# A nanobody against glycine cleavage system H protein

The starting design is a nanobody that meets its target, glycine cleavage system H protein, mainly through the CDR2 and CDR3 loops. All structures and binding outcomes here are computed predictions, with no assay behind them.

Target: MAEKEKLYFTNEHEWIEVISEDYVRIGISDYAVEQLGDVVFVELPAVNDTMKKEEGFATVESVKSSSDIYGPVEGTIVKVNDSLEDEPEKLNDAPFSAGWIVEVQVSGQLNTEEWMDAKTYDEFVSE

Starting design: EVQLVESGGGLVQAGGSLRLFCAASGFTVSKAGIAWLRQAPGKRREWVADIYPNGVTYYADSVKDRFTISRDNAKNTVSLQMNSLKPEDTAIYFCARIRPSALGRDRNNDEAYDYWGQGTQVTVSS

Folding the sequences together gives this model.
């Protein structure tokens, strides 16, 4: 899809949508959700929390396991998908749309070269 | 069938350098995460370095700035350049393919890897 073609991915299965030079939306991929199974709880951050690269900012708990979600950028969390508190299954049902987790005002410059594009990511998880 | 074969190990004096190679067959190395691990006598296997398809690399603190992992896509190999070697670097060195489902924080867990080479011995004399 054109939507996925615009996304970047980390090796920890976060996706990043670059909305502008200093503004991103973040979630977890369909592959990540498949490995987790049915999501039962999401521990969300608060608006105005600081995101630091490679530090956990949220936690996803499924029937099988629990996993932290790690920050791909430095910045300030300006939006949180509060609906995940009541409807965590949105991660299972629509990981790239309704299952978004946070939006971040990025501090400094984005470096998209440290992430995989959608094609590279698909090859990574399929082999 | 997937295979990983290490080479380049040997005996080297402290302060010296050595380059290890990992030849991959049965898969394309540039589409996978590949790691080097090592196991000293009587110790647990520990993670050393890894490289991912986008070329991003990570290093254990104990080898940072001394070791360099790199990839040659044309030869389907990954290498580990080891500089400023110390006696505590003495170990059997393994290359391994990282499971896509493995989290990077679990690098020391053998379950993070789906295929292993048989290892190559590195001995650093004082």
């Amino acid at each position: 899809m054109a939507e996925k073609e615009k996304l970047y991915f980390t090796n920890e299965h976060e996706w990043i949508e670059v909305i502008s030079e200093d503004y991103v939306r973040i979630g977890i991929s369909d592959y990540a959700v498949e490995q987790l199974g049915d999501v039962v709880f999401v521990e969300l951050p608060a608006v105005n929390d600081t995101m630091k690269k490679e530090e956990g900012f949220a936690t996803v708990e499924s029937v099988k396991s629990s996993s932290d979600i790690y920050g791909p950028v430095e910045g300030t969390i300006v939006k949180v998908n509060d609906s995940l508190e009541d409807e965590p299954e949105k991660l299972n049902d629509a990981p790239f749309s309704a299952g978004w987790i946070v939006e971040v005002q990025v501090s400094g410059q984005l470096n998209t070269e440290e992430w995989m594009d959608a094609k590279t990511y698909d090859e990574f998880v399929s082999e | 069938e997937v295979q990983l074969v290490e080479s380049g190990g040997g005996l080297v004096q402290a302060g010296g350098s050595l380059r290890l190679f990992c030849a991959a067959s049965g898969f394309t190395v540039s589409k996978a995460g590949i790691a080097w691990l090592r196991q000293a006598p009587g110790k647990r296997r520990e993670w050393v370095a890894d490289i991912y398809p986008n070329g991003v690399t990570y290093y254990a603190d104990s080898v940072k700035d001394r070791f360099t992992i790199s990839r040659d896509n044309a030869k389907n190999t990954v290498s580990l350049q080891m500089n400023s070697l110390k006696p505590e670097d003495t170990a059997i060195y393994f290359c391994a393919r990282i499971r896509p489902s493995a989290l990077g924080r679990d690098r020391n867990n053998d379950e993070a890897y789906d295929y292993w080479g048989q290892g190559t011995q590195v001995t650093v004399s004082s």

Numbering is sequential along each chain and follows no antibody scheme. In CDR1, Lys31 rests against target Glu123. In CDR2, Tyr52 and Pro53 share target Phe124, Asn54 and Val56 lie along target residues 114 to 116, and Tyr58 reaches target Asn11 and Glu54. In CDR3, the backbones of Pro100, Ser101 and Gly104 hydrogen-bond to target His13, Tyr31 and Glu12, respectively, while Arg105 forms a salt bridge with that glutamate.

Each trial is compared with the baseline, the best design so far.

## Trial 1: aspartate 106 to tryptophan

Predicted binding of the aspartate 106 to tryptophan variant is severely impaired. Asp106 has no steady target contact, yet the mutant cannot be placed reliably on the target. The contacts offer no explanation, though the bulky ring may disturb the shape of CDR3.

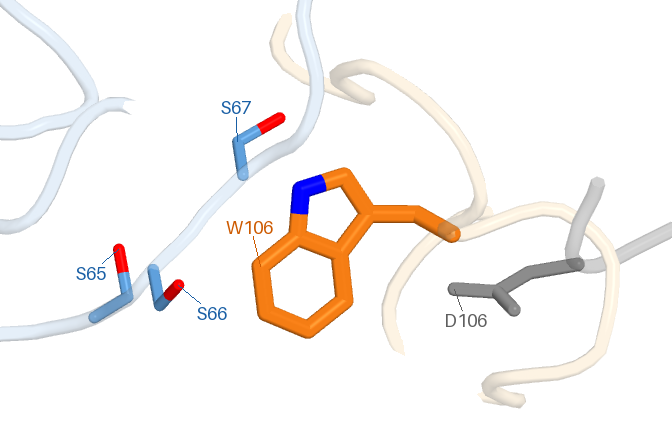
Aspartate 106 (gray) to tryptophan (orange), with target Ser65, Ser66 and Ser67 in blue. These views use one predicted model apiece and draw its polar contacts as dashes; some don't hold up in repeat predictions, and the text doesn't count them.

## Trial 2: valine 56 to leucine, leucine 103 to isoleucine, arginine 105 to glycine

If the binder takes on leucine 56, isoleucine 103 and glycine 105, its engagement is expected to be much weaker. No dependable pose emerges. Glycine removes the side chain that pairs with target Glu12 and lies against Tyr70, a plausible cause that cannot be separated from the other mutations.

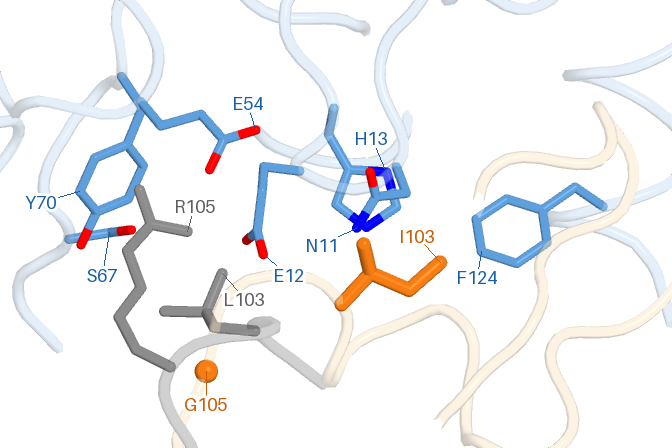
Leucine 103 to isoleucine and arginine 105 to glycine, overlaid on the earlier pose near target Glu12, Ser67 and Tyr70.

## Trial 3: lysine 31 to valine

Swapped into the baseline, lysine 31 to valine boosts predicted binding. Both side chains touch target Glu123, and binder Asn54 gains contact with target Trp115. A compact side chain may suit this helix surface better than a flexible one, despite the loss of a complementary charge. Val31 is carried forward.

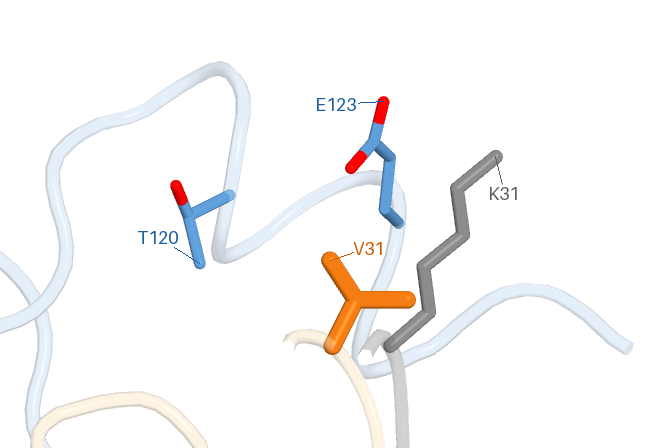
Lysine 31 to valine, beside target Thr120 and Glu123.

## Trial 4: valine 31 to lysine, alanine 102 to proline, leucine 103 to phenylalanine

Modelled binding of the variant with lysine 31, proline 102 and phenylalanine 103 is impaired. Contacts nevertheless grow: Pro102 meets target Gln35, Phe103 meets target Leu36 and Ser67, and Tyr52 gains a hydrogen bond to target Asn11. Undoing the favorable Val31 probably contributes to the decline, but the effects of the other mutations remain unresolved.

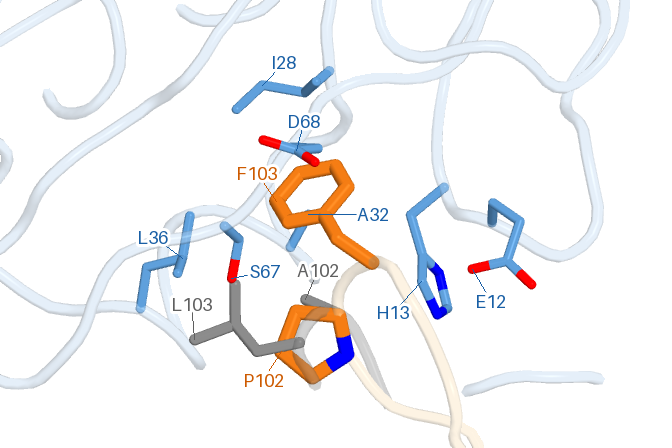
Alanine 102 to proline and leucine 103 to phenylalanine, near target His13, Leu36 and Ser67.

## Trial 5: arginine 97 to lysine, leucine 103 to glycine, glycine 104 to arginine

With lysine 97, glycine 103 and arginine 104, the binder's engagement is expected to be enhanced. Gly104 has no steady contact in the current baseline, whereas Arg104 forms salt bridges with target Glu12 and Glu54, lies against Tyr70 and bonds to Glu12 through its backbone. Lys97 settles against target Glu127, which arginine only grazes, and Arg105 gains a salt bridge to target Asp68. Position 103 stays peripheral.

Better charge pairing with this acidic surface is a reasonable inference, although no mutation is isolated here. All three enter the baseline.

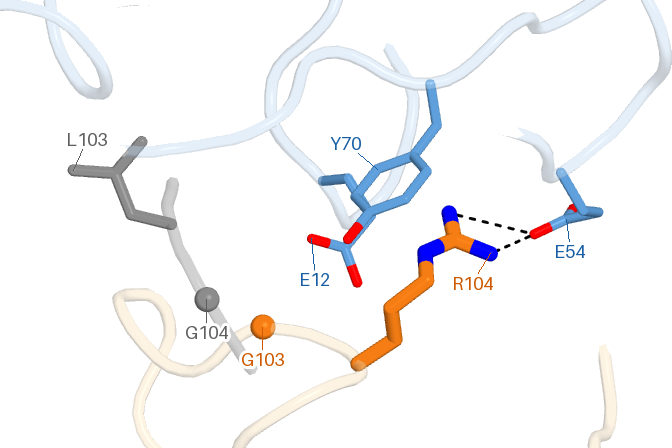
Glycine 104 to arginine and leucine 103 to glycine near target Glu12, Glu54 and Tyr70, with the old binder overlaid on the new pose.

## Trial 6: threonine 28 to histidine

Introduced into the baseline, threonine 28 to histidine leaves predicted binding about the same. Neither residue holds a target contact. The salt bridge from binder Arg105 to target Asp68 disappears, suggesting that this pairing is dispensable. Thr28 stays.

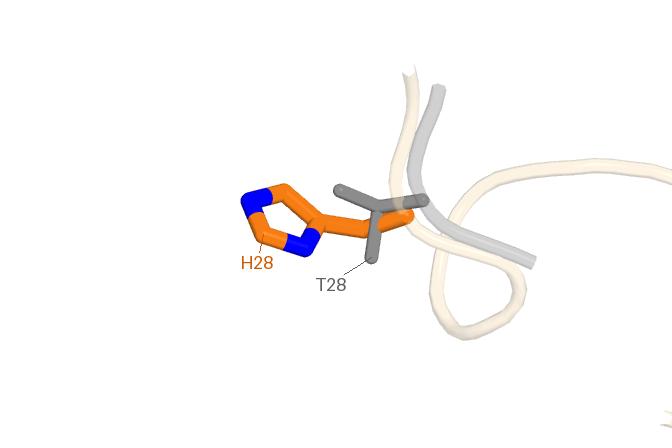
Threonine 28 to histidine, with no target residue close enough to show.

## Trial 7: valine 31 to isoleucine, valine 56 to asparagine, glycine 103 to phenylalanine

Computed binding of the variant with isoleucine 31, asparagine 56 and phenylalanine 103 is weaker. Phe103 reaches a largely nonpolar patch of target Ile28, Ala32, Leu36 and Ser67, and Asn56 bonds to the backbone of target Glu114. However, Arg104 loses both salt bridges, Tyr58 loses a hydrogen bond to target Glu54, and Ile31 lacks valine's contact with target Glu127. The lost polar interactions may outweigh the new packing, and the baseline stands.

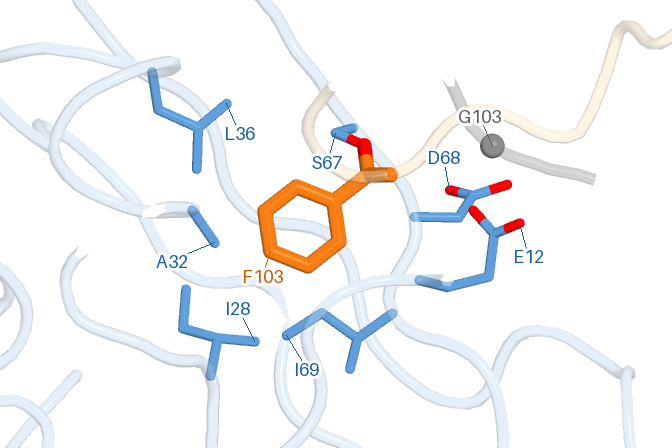
Glycine 103 to phenylalanine near target Ile28, Ala32, Leu36 and Ser67, with the old binder overlaid on the new pose.

## Trial 8: arginine 104 to tyrosine

If arginine 104 changes to tyrosine, engagement is predicted to be impaired. Tyrosine keeps the backbone bond to target Glu12 and adds a hydrogen bond to target Asn11, but its neutral ring cannot replace the salt bridges. Binder Arg105 also loses its pairing with target Asp68. This single mutation supports a role for positive charge at 104, and arginine is retained.

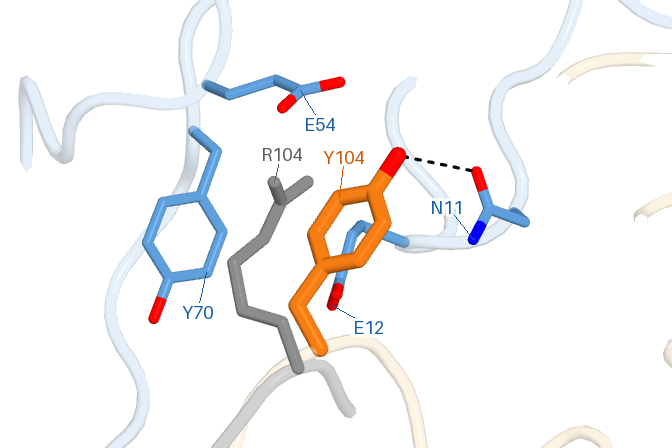
Arginine 104 to tyrosine, among target Asn11, Glu12, Glu54 and Tyr70.

## Trial 9: asparagine 54 to lysine

Placed in the baseline, asparagine 54 to lysine strengthens modelled binding. Lysine preserves the contacts with target Trp115 and Met116 and adds packing against Glu114. Its length and positive charge may suit this acidic loop, although no salt bridge is seen. Lys54 is carried forward.

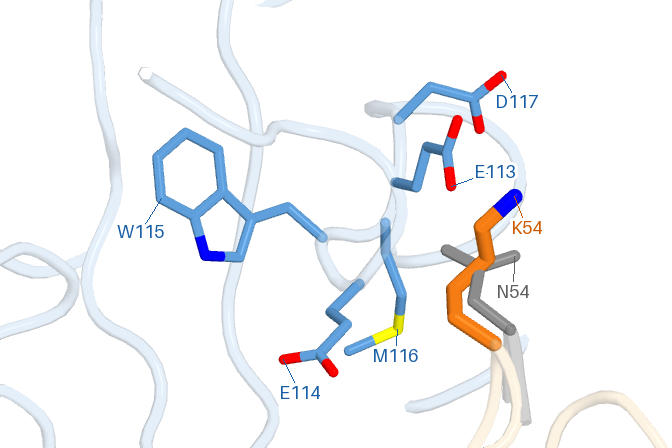
Asparagine 54 to lysine, along target Glu113 to Asp117.

## Trial 10: aspartate 114 to asparagine

Predicted binding of the aspartate 114 to asparagine variant is essentially unchanged. Binder Asp114 has no steady contact, and asparagine merely brushes target Glu127. The position seems too peripheral for removal of its charge to matter, and the mutation is not kept.

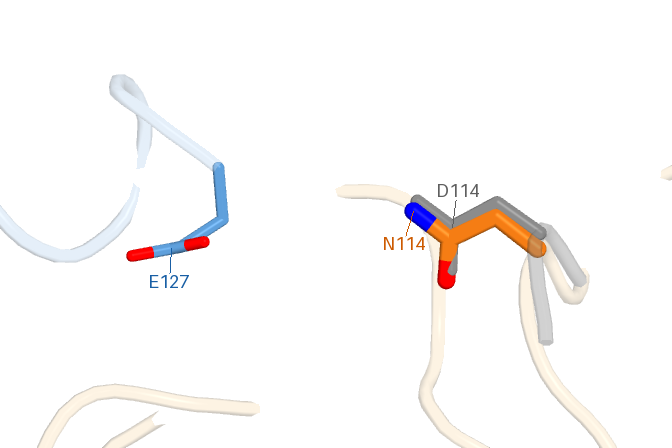
Aspartate 114 to asparagine, near target Glu127.

## Trial 11: isoleucine 34 to valine, isoleucine 98 to valine, asparagine 109 to leucine

If the binder takes on valines at 34 and 98 and leucine at 109, its engagement is expected to be roughly preserved. None of these positions makes a lasting target contact before or after, which fits the neutral result. The baseline stays as it is.

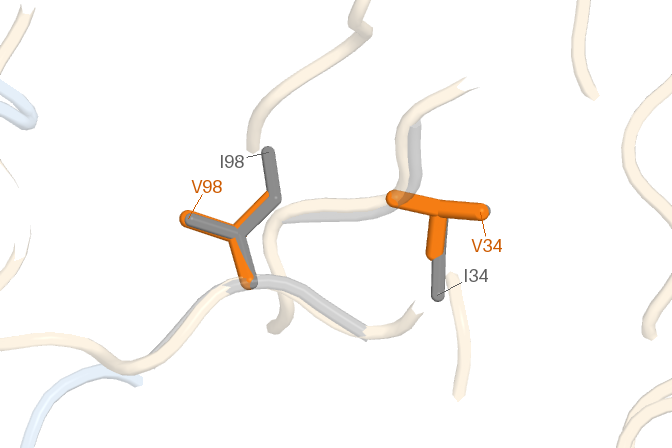
Isoleucines 34 and 98 to valine, with no target residue close enough to show.

## Trial 12: proline 100 to methionine

Swapped into the baseline, proline 100 to methionine sharply reduces predicted binding. Methionine still touches target Tyr31 and Val125 and adds Phe124, but the backbone bond to His13 is lost and the pose shifts. Binder Ser101 releases target Tyr31, and Lys54 leaves target Trp115. Proline's ring probably holds CDR3 in a shape that aligns its backbone hydrogen bonds.

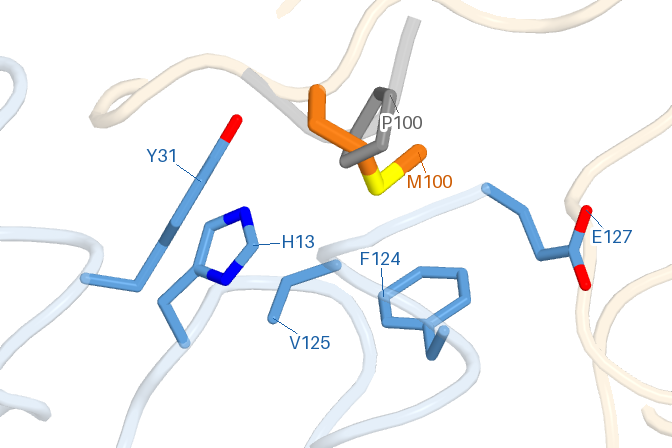
Proline 100 to methionine, among target His13, Tyr31, Phe124 and Val125.

## Trial 13: glycine 33 to phenylalanine, tyrosine 58 to leucine, arginine 104 to methionine

Modelled binding of the variant with phenylalanine 33, leucine 58 and methionine 104 is greatly impaired. Its placement on the target is uncertain. Leucine lacks the hydroxyl for bonding to target Glu54, methionine cannot form arginine's salt bridges, and phenylalanine adds bulk where glycine skims target Phe124. Any of these could contribute, and none is kept.

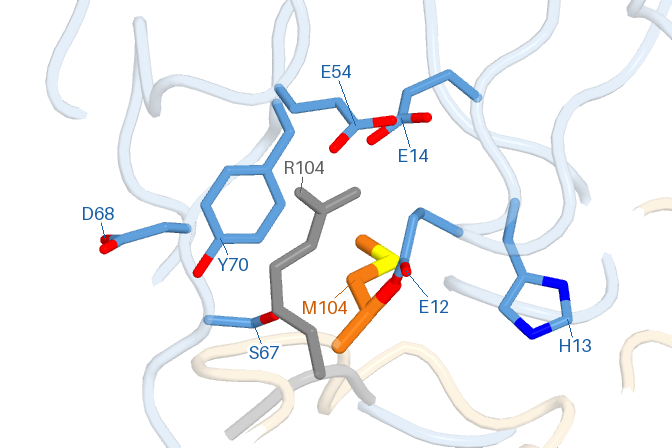
Arginine 104 to methionine, near target Glu12, Glu54, Asp68 and Tyr70.

## Trial 14: serine 101 to leucine

If serine 101 changes to leucine, engagement is expected to fall steeply. Serine fits against target Tyr31 and Gln35 and bonds to Tyr31 through its backbone, whereas leucine makes only a backbone bond to target His13. Binder Arg104 loses its hydrogen bond to the backbone of target Glu54, and Arg105 its salt bridge to target Asp68. The larger side chain may unseat the loop, and Ser101 stays.

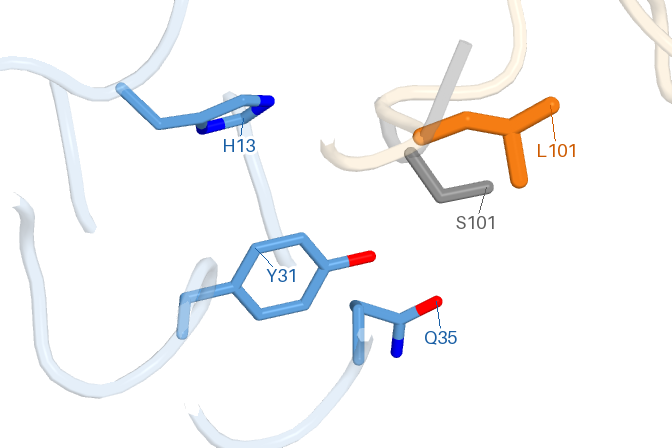
Serine 101 to leucine, beside target His13, Tyr31 and Gln35.

## Trial 15: proline 53 to tyrosine

Introduced into the baseline, proline 53 to tyrosine severely weakens computed binding. Proline sits against target Met116 and Phe124, while tyrosine leaves Phe124 and contacts Trp115, Met116 and Thr120. Binder Val31 picks up Phe124, but Lys54 loses both Trp115 and Met116. The large ring appears to displace its neighbor.

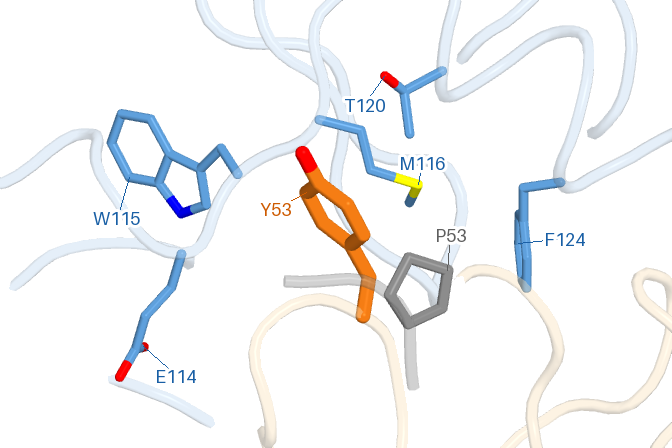
Proline 53 to tyrosine, among target Trp115, Met116, Thr120 and Phe124.

## The final design

The best design is the one from trial 9, carrying Val31, Lys54, Lys97, Gly103 and Arg104. Its predicted binding is far better than that of the starting design, and its interface is modelled with confidence.

Final design: EVQLVESGGGLVQAGGSLRLFCAASGFTVSVAGIAWLRQAPGKRREWVADIYPKGVTYYADSVKDRFTISRDNAKNTVSLQMNSLKPEDTAIYFCAKIRPSAGRRDRNNDEAYDYWGQGTQVTVSS

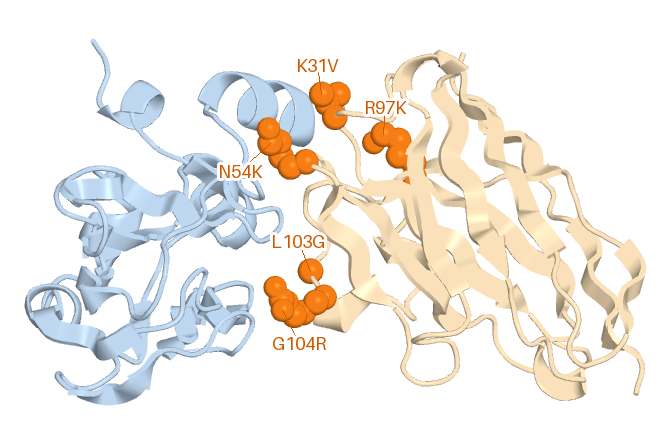
The final complex, with the target pale blue, the binder pale orange and the mutated side chains as orange spheres.

## What the target wants

The predictions favor positive side chains facing the target's acidic loops. The clearest cases are binder Arg104, which bridges target Glu12 and Glu54, and Lys54, which lies along target Glu114 to Met116. Binder Tyr58, Lys97 and Arg105 add polar contacts, though none is mutated alone. Against target Glu123, however, valine is preferred to lysine at binder position 31.

They also favor compact residues where the fit is close: Pro53 against target Met116 and Phe124, and Pro100 and Ser101 with their backbones bonded to target His13 and Tyr31. Bulky replacements at these positions are best avoided, as is tryptophan at 106. Extra nonpolar contact from Phe103 brings no predicted gain in either combination tried, so new packing should be judged by whether the existing salt bridges and hydrogen bonds survive it.